Student: The target is a SPOR domain-containing protein from Bacteroidota: MEIYASYSSDSEYYTIQVGFGTYQRAENLKSQVDVDFPGWNSKIVFDSPTYRVHVGKFKTKLEAERRFIEVRQKYPASLLLRPEKSLR

The starting nanobody, numbered sequentially, is: QVKLQESGGGLVQPGESLTLSCAVSVRISSLYVVGWYRQAPGKQREMVASILSSGLIYYLDSVKGRFTVSRDNTKNTVKLQMNSLKPEDTAIYYCNALRERRRGAAAYWGQGTQVTVSS

The two are predicted to dock like this:
Amino acid sequence: MEIYASYSSDSEYYTIQVGFGTYQRAENLKSQVDVDFPGWNSKIVFDSPTYRVHVGKFKTKLEAERRFIEVRQKYPASLLLRPEKSLR
Amino acid sequence: QVKLQESGGGLVQPGESLTLSCAVSVRISSLYVVGWYRQAPGKQREMVASILSSGLIYYLDSVKGRFTVSRDNTKNTVKLQMNSLKPEDTAIYYCNALRERRRGAAAYWGQGTQVTVSS
Repeated sequence: MEIYASYSSDSEYYTIQVGFGTYQRAENLKSQVDVDFPGWNSKIVFDSPTYRVHVGKFKTKLEAERRFIEVRQKYPASLLLRPEKSLR
Repeated sequence: QVKLQESGGGLVQPGESLTLSCAVSVRISSLYVVGWYRQAPGKQREMVASILSSGLIYYLDSVKGRFTVSRDNTKNTVKLQMNSLKPEDTAIYYCNALRERRRGAAAYWGQGTQVTVSS
């Protein structure tokens, strides 16, 4: 019986990693991503030793996969990232 | 290290068919996305078809109903059946794969195979 859903963290969202590299490369990429996907909420995340560019915040896998296809049209090296809690 | 090797390209006339094949050096079930892109001279590369590990399949609008992407886990191949070929399908076709990683992804590309559709 699944009885603890109410304490699930906000980390249940999917996001899309568009690319990675040095901080300068990530800043340049984020700028382009913001042009290509306005309003999708991009950010730079440090994952030693690289900086990663993430775009989007999606609640379901189905929505995330559809948006992922859109991102891959322009950024074919993109990866759909699962919520952090699925990595425990 | 994933190696991708395309085959099946060639010169055909409009209306004919071709089957592209992509040999993959790892189990296809270990790949998050497999698929095909193409690039014609003077144009941007475009996604033609993709299969996600979830089973979701995407096709470019201009090839829907004419092209079929598939994977064969036993033979470790990804195929693109191209029917009713048109001159606008002329391009270098690239096999593409994403391997899921714990901290990201690794993308792999084949060297490409030329498809030429001419009258």

Tutor: All structures and effects on binding here come from prediction, not laboratory measurement.

Student: The first step is Y32->T + Y58->L in the binder. Y32 in CDR1 rests on target F68, L79 and L80, while Y58 in CDR2 touches I69 and hydrogen-bonds to Q73.

Tutor: Predicted affinity decreases, and no reliable pose emerges. Losing two aromatic rings may cost packing, but their effects can't be separated. The starting design remains the reference.

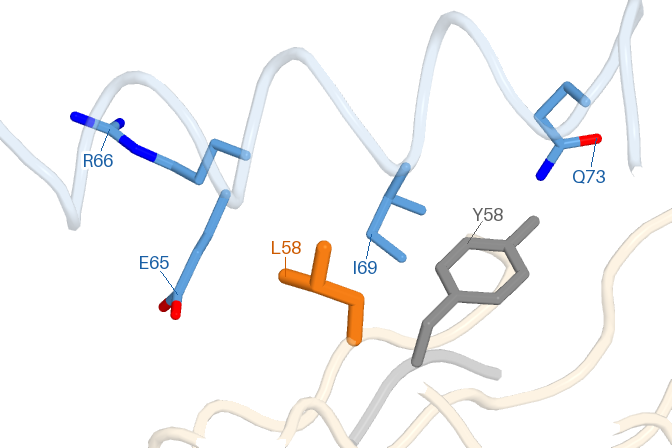
Y58->L near target E65, R66, I69 and Q73, with the old side chain gray, the new orange and the target blue. Dashes in these pictures mark polar contacts in a single prediction; the discussion ignores those that don't recur across predictions.

Student: What about Y32->R + L98->F? L98 in CDR3 contacts target A77.

Tutor: Again predicted affinity decreases, with no dependable placement. Either the new charge or the bulkier ring could be responsible.

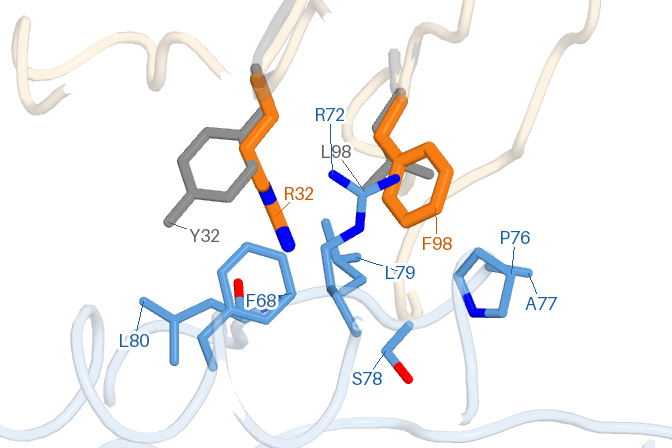
Y32->R + L98->F overlaid near target F68, R72 and P76 to L80.

Student: And Y58->L + L98->R, changing the partners of target I69, Q73 and A77?

Tutor: This decreases predicted affinity and leaves the pose uncertain. Leucine cannot make Y58's hydrogen bond, and arginine may suit the nonpolar A77 poorly.

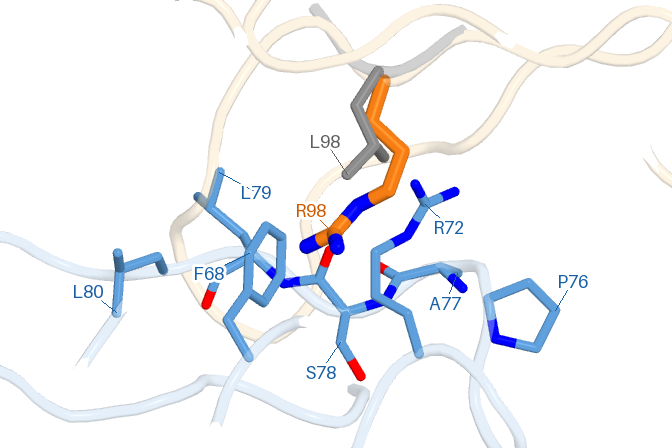
L98->R overlaid near target F68, R72 and P76 to L80.

Student: Next is R99->K + R103->W in CDR3. R99 has no consistent contact, and R103's backbone hydrogen-bonds to target R52.

Tutor: Predicted affinity increases, making this the reference. The pose shifts, and W103 lies against target F20, P49, T50 and R52, its backbone bonding to Q17. K99 stays unengaged, so the broad ring is the likelier contributor, though it isn't tested alone.

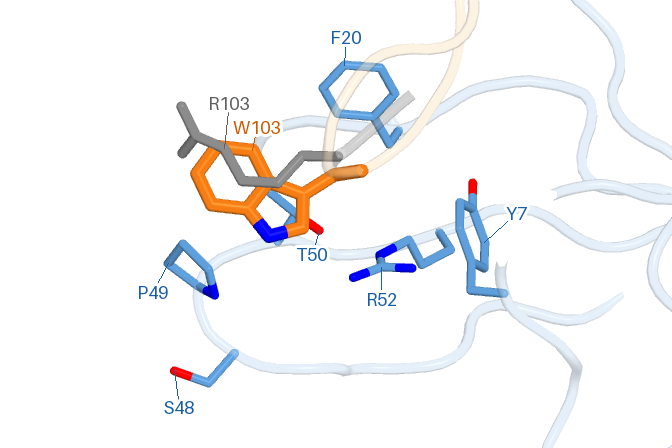
R103->W overlaid near target Y7, F20, S48, P49, T50 and R52.

Student: How about S50->A + L52->Q in CDR2? S50 hydrogen-bonds to target R72, and L52 meets I3 and F68.

Tutor: Predicted affinity is essentially unchanged, so the reference stays. In a different pose, A50 has no lasting contact and Q52 only grazes target V35. The contacts don't explain why these losses are tolerated.

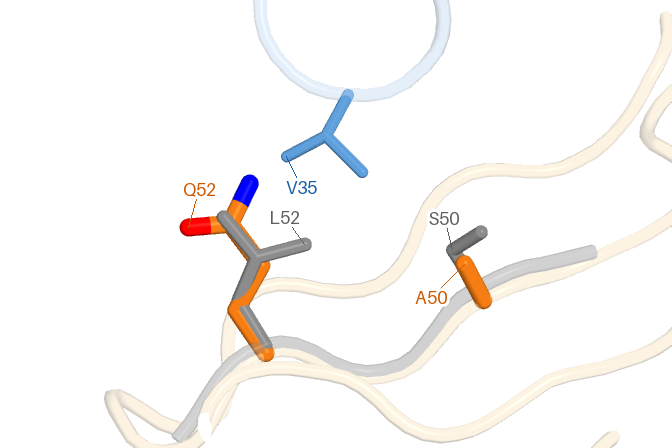
S50->A + L52->Q overlaid near target V35.

Student: Then Y32->F + G104->F? Y32 now contacts target I3, Y4, F68 and L79 and bonds to the I3 and L80 backbones. G104 in CDR3 skims Y7, Q17, F20 and L79.

Tutor: Predicted affinity decreases sharply, without a trustworthy pose. Position 32 loses its hydroxyl, and a ring at 104 may crowd the loop.

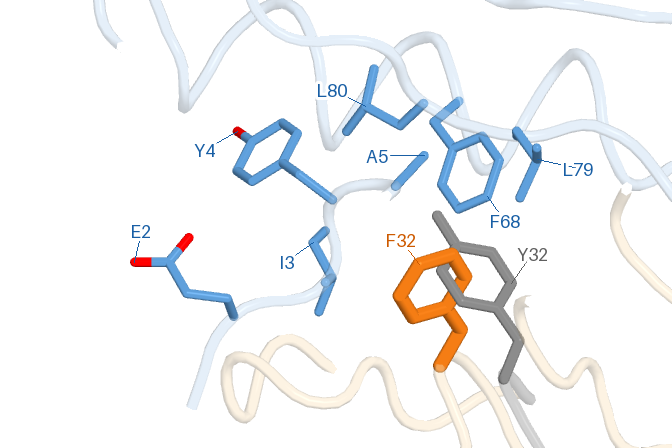
Y32->F near target E2 to A5, F68, L79 and L80.

Student: What of L56->R + R101->I? L56 in CDR2 brushes target I3 and E65, and R101 in CDR3 brushes Y7.

Tutor: There is a large increase in predicted affinity, and this becomes the reference. R56 forms a salt bridge with target E65 and leans on L62, while I101 packs against F20. Binder Y58 also gains a hydrogen bond to E65. Opposite charges and matched nonpolar surfaces could both contribute.

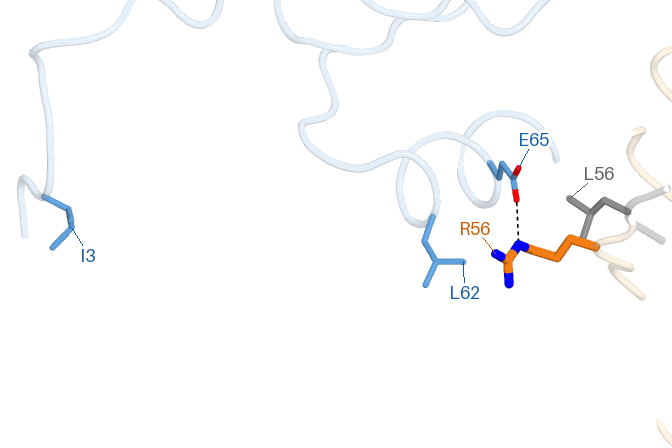
L56->R near target I3, L62 and E65.

Student: Next, V33->I + S54->D. V33 in CDR1 sits against target F68 and R72, and S54 in CDR2 just reaches E65.

Tutor: Predicted affinity decreases. I33 keeps both partners and D54 only grazes target I3, while binder L52 and Y58 lose E65. Repulsion between aspartate and that glutamate is plausible.

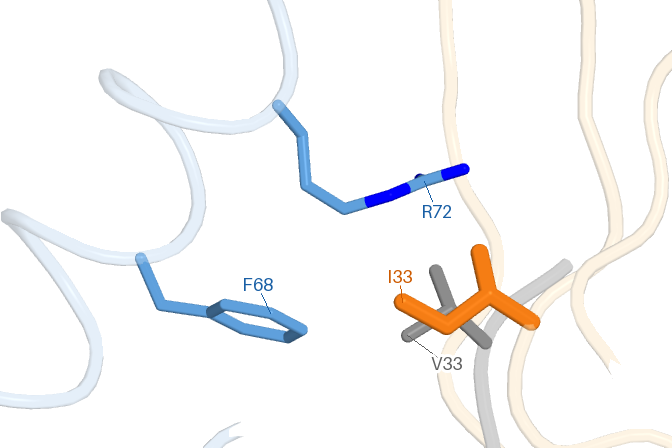
V33->I near target F68 and R72.

Student: And Y32->W + L98->F? Y32 covers target F68, L79 and L80, and L98 now touches R72 and A77.

Tutor: The decrease in predicted affinity is large, with no reliable pose. Both side chains grow, perhaps beyond the available room.

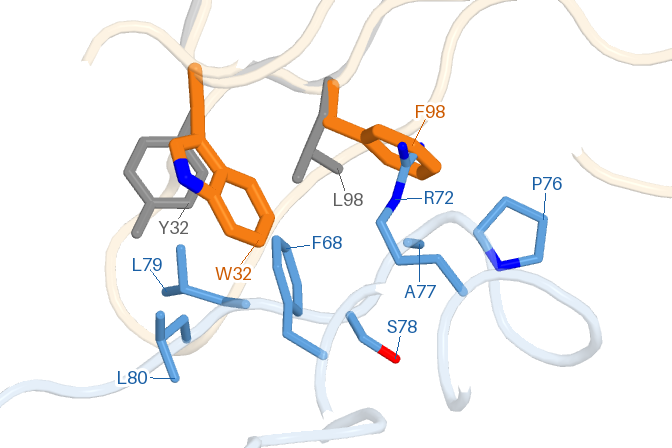
Y32->W + L98->F overlaid near target F68, R72 and P76 to L80.

Student: What about V33->F + W103->Y? V33 contacts target F68 and R72, and W103 spans F20, P49, T50 and R52.

Tutor: Predicted affinity decreases steeply. Y103 keeps the same partners, but F33 loses target F68, and binder Y58 loses E65. That suggests excess bulk at 33, although the smaller ring at 103 may also matter.

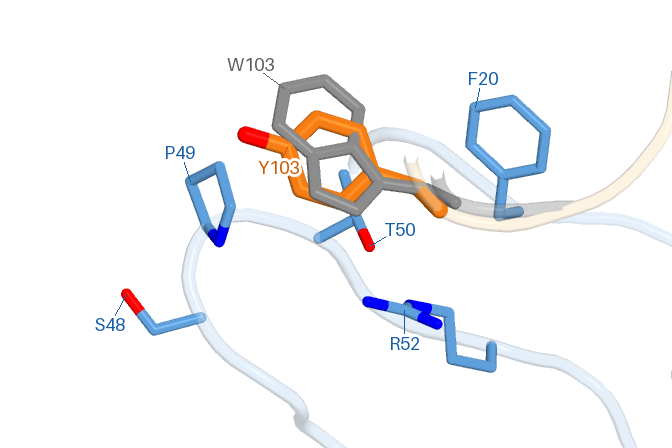
W103->Y near target F20, S48, P49, T50 and R52.

Student: Now N96->D + E100->W in CDR3. N96 hydrogen-bonds to target R72, and E100 lies against L79.

Tutor: Predicted affinity decreases greatly. The binder adopts another pose, with D96 salt-bridging target R72 and W100 contacting Y14, K61, L80 and R82. These attractive-looking contacts don't explain the result.

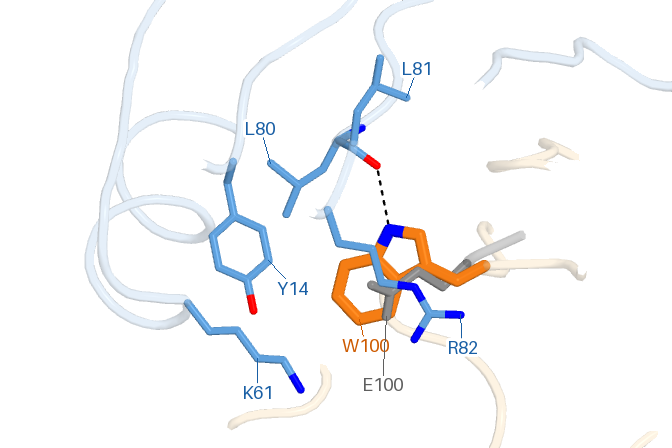
E100->W overlaid near target Y14, K61, L80, L81 and R82.

Student: How does Y32->I + A105->I fare? Y32 touches target F68, L79 and L80, and A105 in CDR3 also touches L79.

Tutor: It brings a large decrease in predicted affinity and an unresolved pose. Two branched side chains may fit poorly around L79.

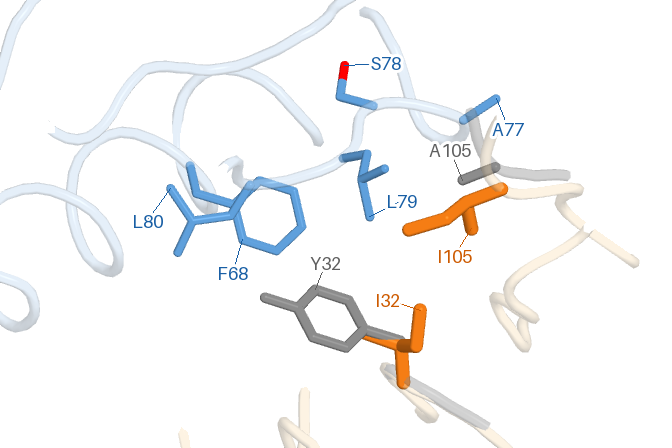
Y32->I + A105->I overlaid near target F68 and A77 to L80.

Student: And S54->G + N96->D? S54 is at the fringe of target E65, and N96 bonds to R72.

Tutor: Predicted affinity decreases. G54 skims target M1, E2 and I3, and D96 again salt-bridges R72. Perhaps burying that charge costs more than the bridge repays, or glycine loosens CDR2.

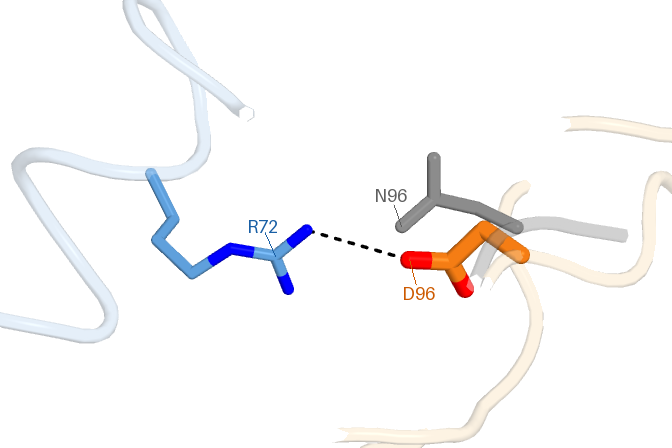
N96->D near target R72.

Student: Next comes L98->G + A107->F in CDR3. L98 contacts target R72 and A77, and A107 contacts P76 and A77.

Tutor: The pair decreases predicted affinity. F107 adds target R72, but G98 hardly reaches it, and binder V33, I101 and W109 lose F68, F20 and P76 respectively. The added ring apparently doesn't make up for the lost packing.

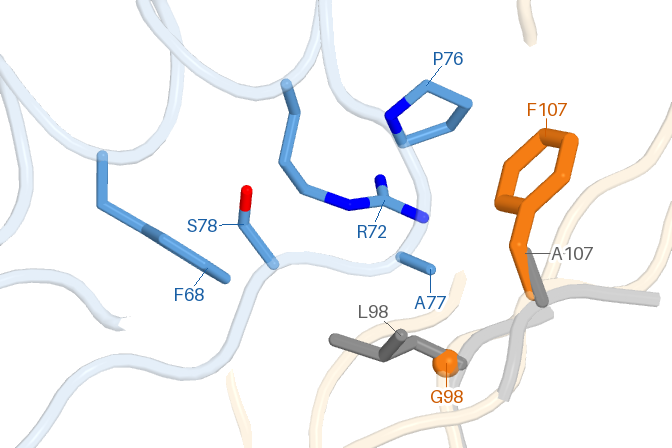
L98->G + A107->F near target F68, R72 and P76 to S78.

Student: What about Y32->R + A106->I? Y32 rests on target F68, L79 and L80, while A106 in CDR3 has no regular partner.

Tutor: Predicted affinity increases, giving a new reference. R32 lies along target L79 and hydrogen-bonds to the L80 backbone, and binder L52 regains F68. I106 makes no stable contact, though it might shape the loop. The earlier decrease with R32 may therefore reflect L98->F or the different background.

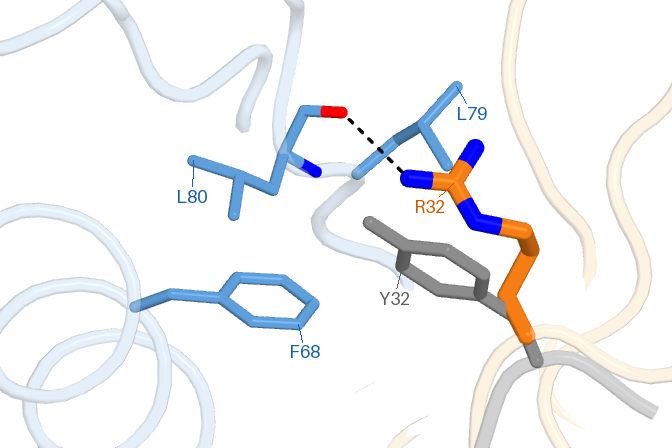
Y32->R near target F68, L79 and L80.

Student: Then V33->A + L52->V? Both touch target F68, with V33 also on R72 and L52 on E65.

Tutor: Predicted affinity decreases sharply. The pose changes, and both new residues merely brush target V35. Shortening them together probably removes too much packing around F68.

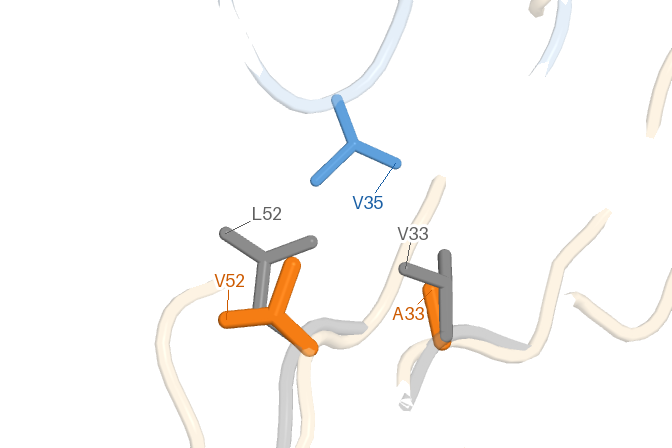
V33->A + L52->V overlaid near target V35.

Student: And N96->L + G104->P? N96 bonds to target R72, and G104 lightly touches Q17, F20 and L79.

Tutor: A large decrease in predicted affinity follows, with no credible pose. Leucine cannot make that hydrogen bond, and proline may distort the loop beside binder W103.

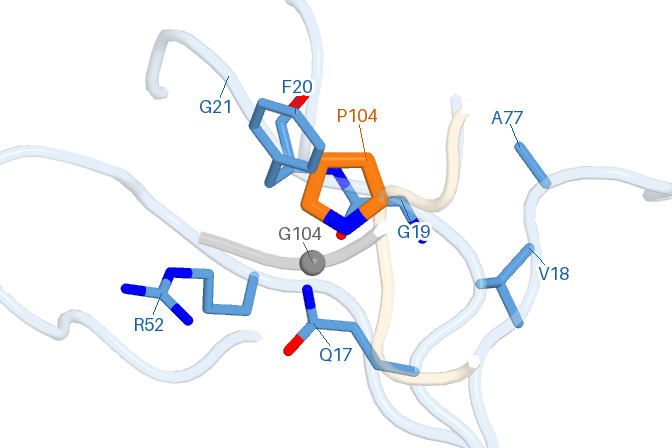
G104->P overlaid near target Q17 to G21, R52 and A77.

Student: Which design is best overall?

Tutor: The one carrying Y32->R + L56->R + R99->K + R101->I + R103->W + A106->I. Its predicted affinity is far above the start's, and its interface is confidently modelled: QVKLQESGGGLVQPGESLTLSCAVSVRISSLRVVGWYRQAPGKQREMVASILSSGRIYYLDSVKGRFTVSRDNTKNTVKLQMNSLKPEDTAIYYCNALKEIRWGAIAYWGQGTQVTVSS

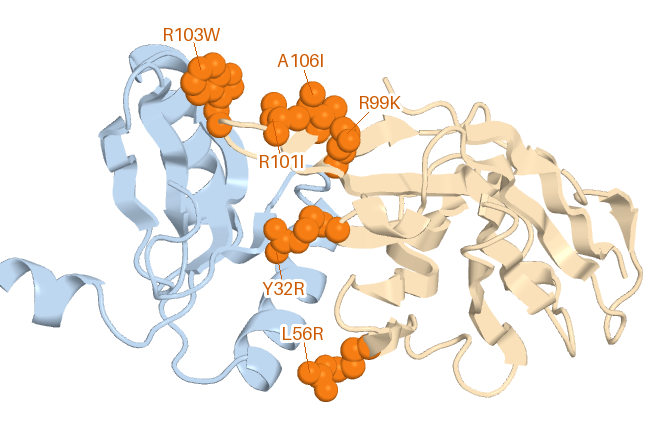
The final complex, with the target pale blue, the binder pale orange and the changed side chains as orange spheres.

Student: So what does this target want from a binder?

Tutor: On the target helix, the predictions favor positive and hydrogen-bonding partners for E65, supplied by binder R56, S54 and Y58. They favor medium-sized nonpolar V33 and L52 against target F68, and neutral N96 bonding to R72.

Target F20 and its surroundings appear to suit a broad ring at binder 103 and a nonpolar residue at 101. Near target P76 to L80, the favored binder has R32 reaching the backbone, L98, small alanines at 105 and 107, and framework Y37 and W109 against P76.

The predictions disfavor designs with aspartate at binder 54 or 96, extra bulk at 33, 100 or 105, both 33 and 52 shortened, or Y58, L98 or G104 replaced. Since every mutation comes paired with another, these preferences remain inferences.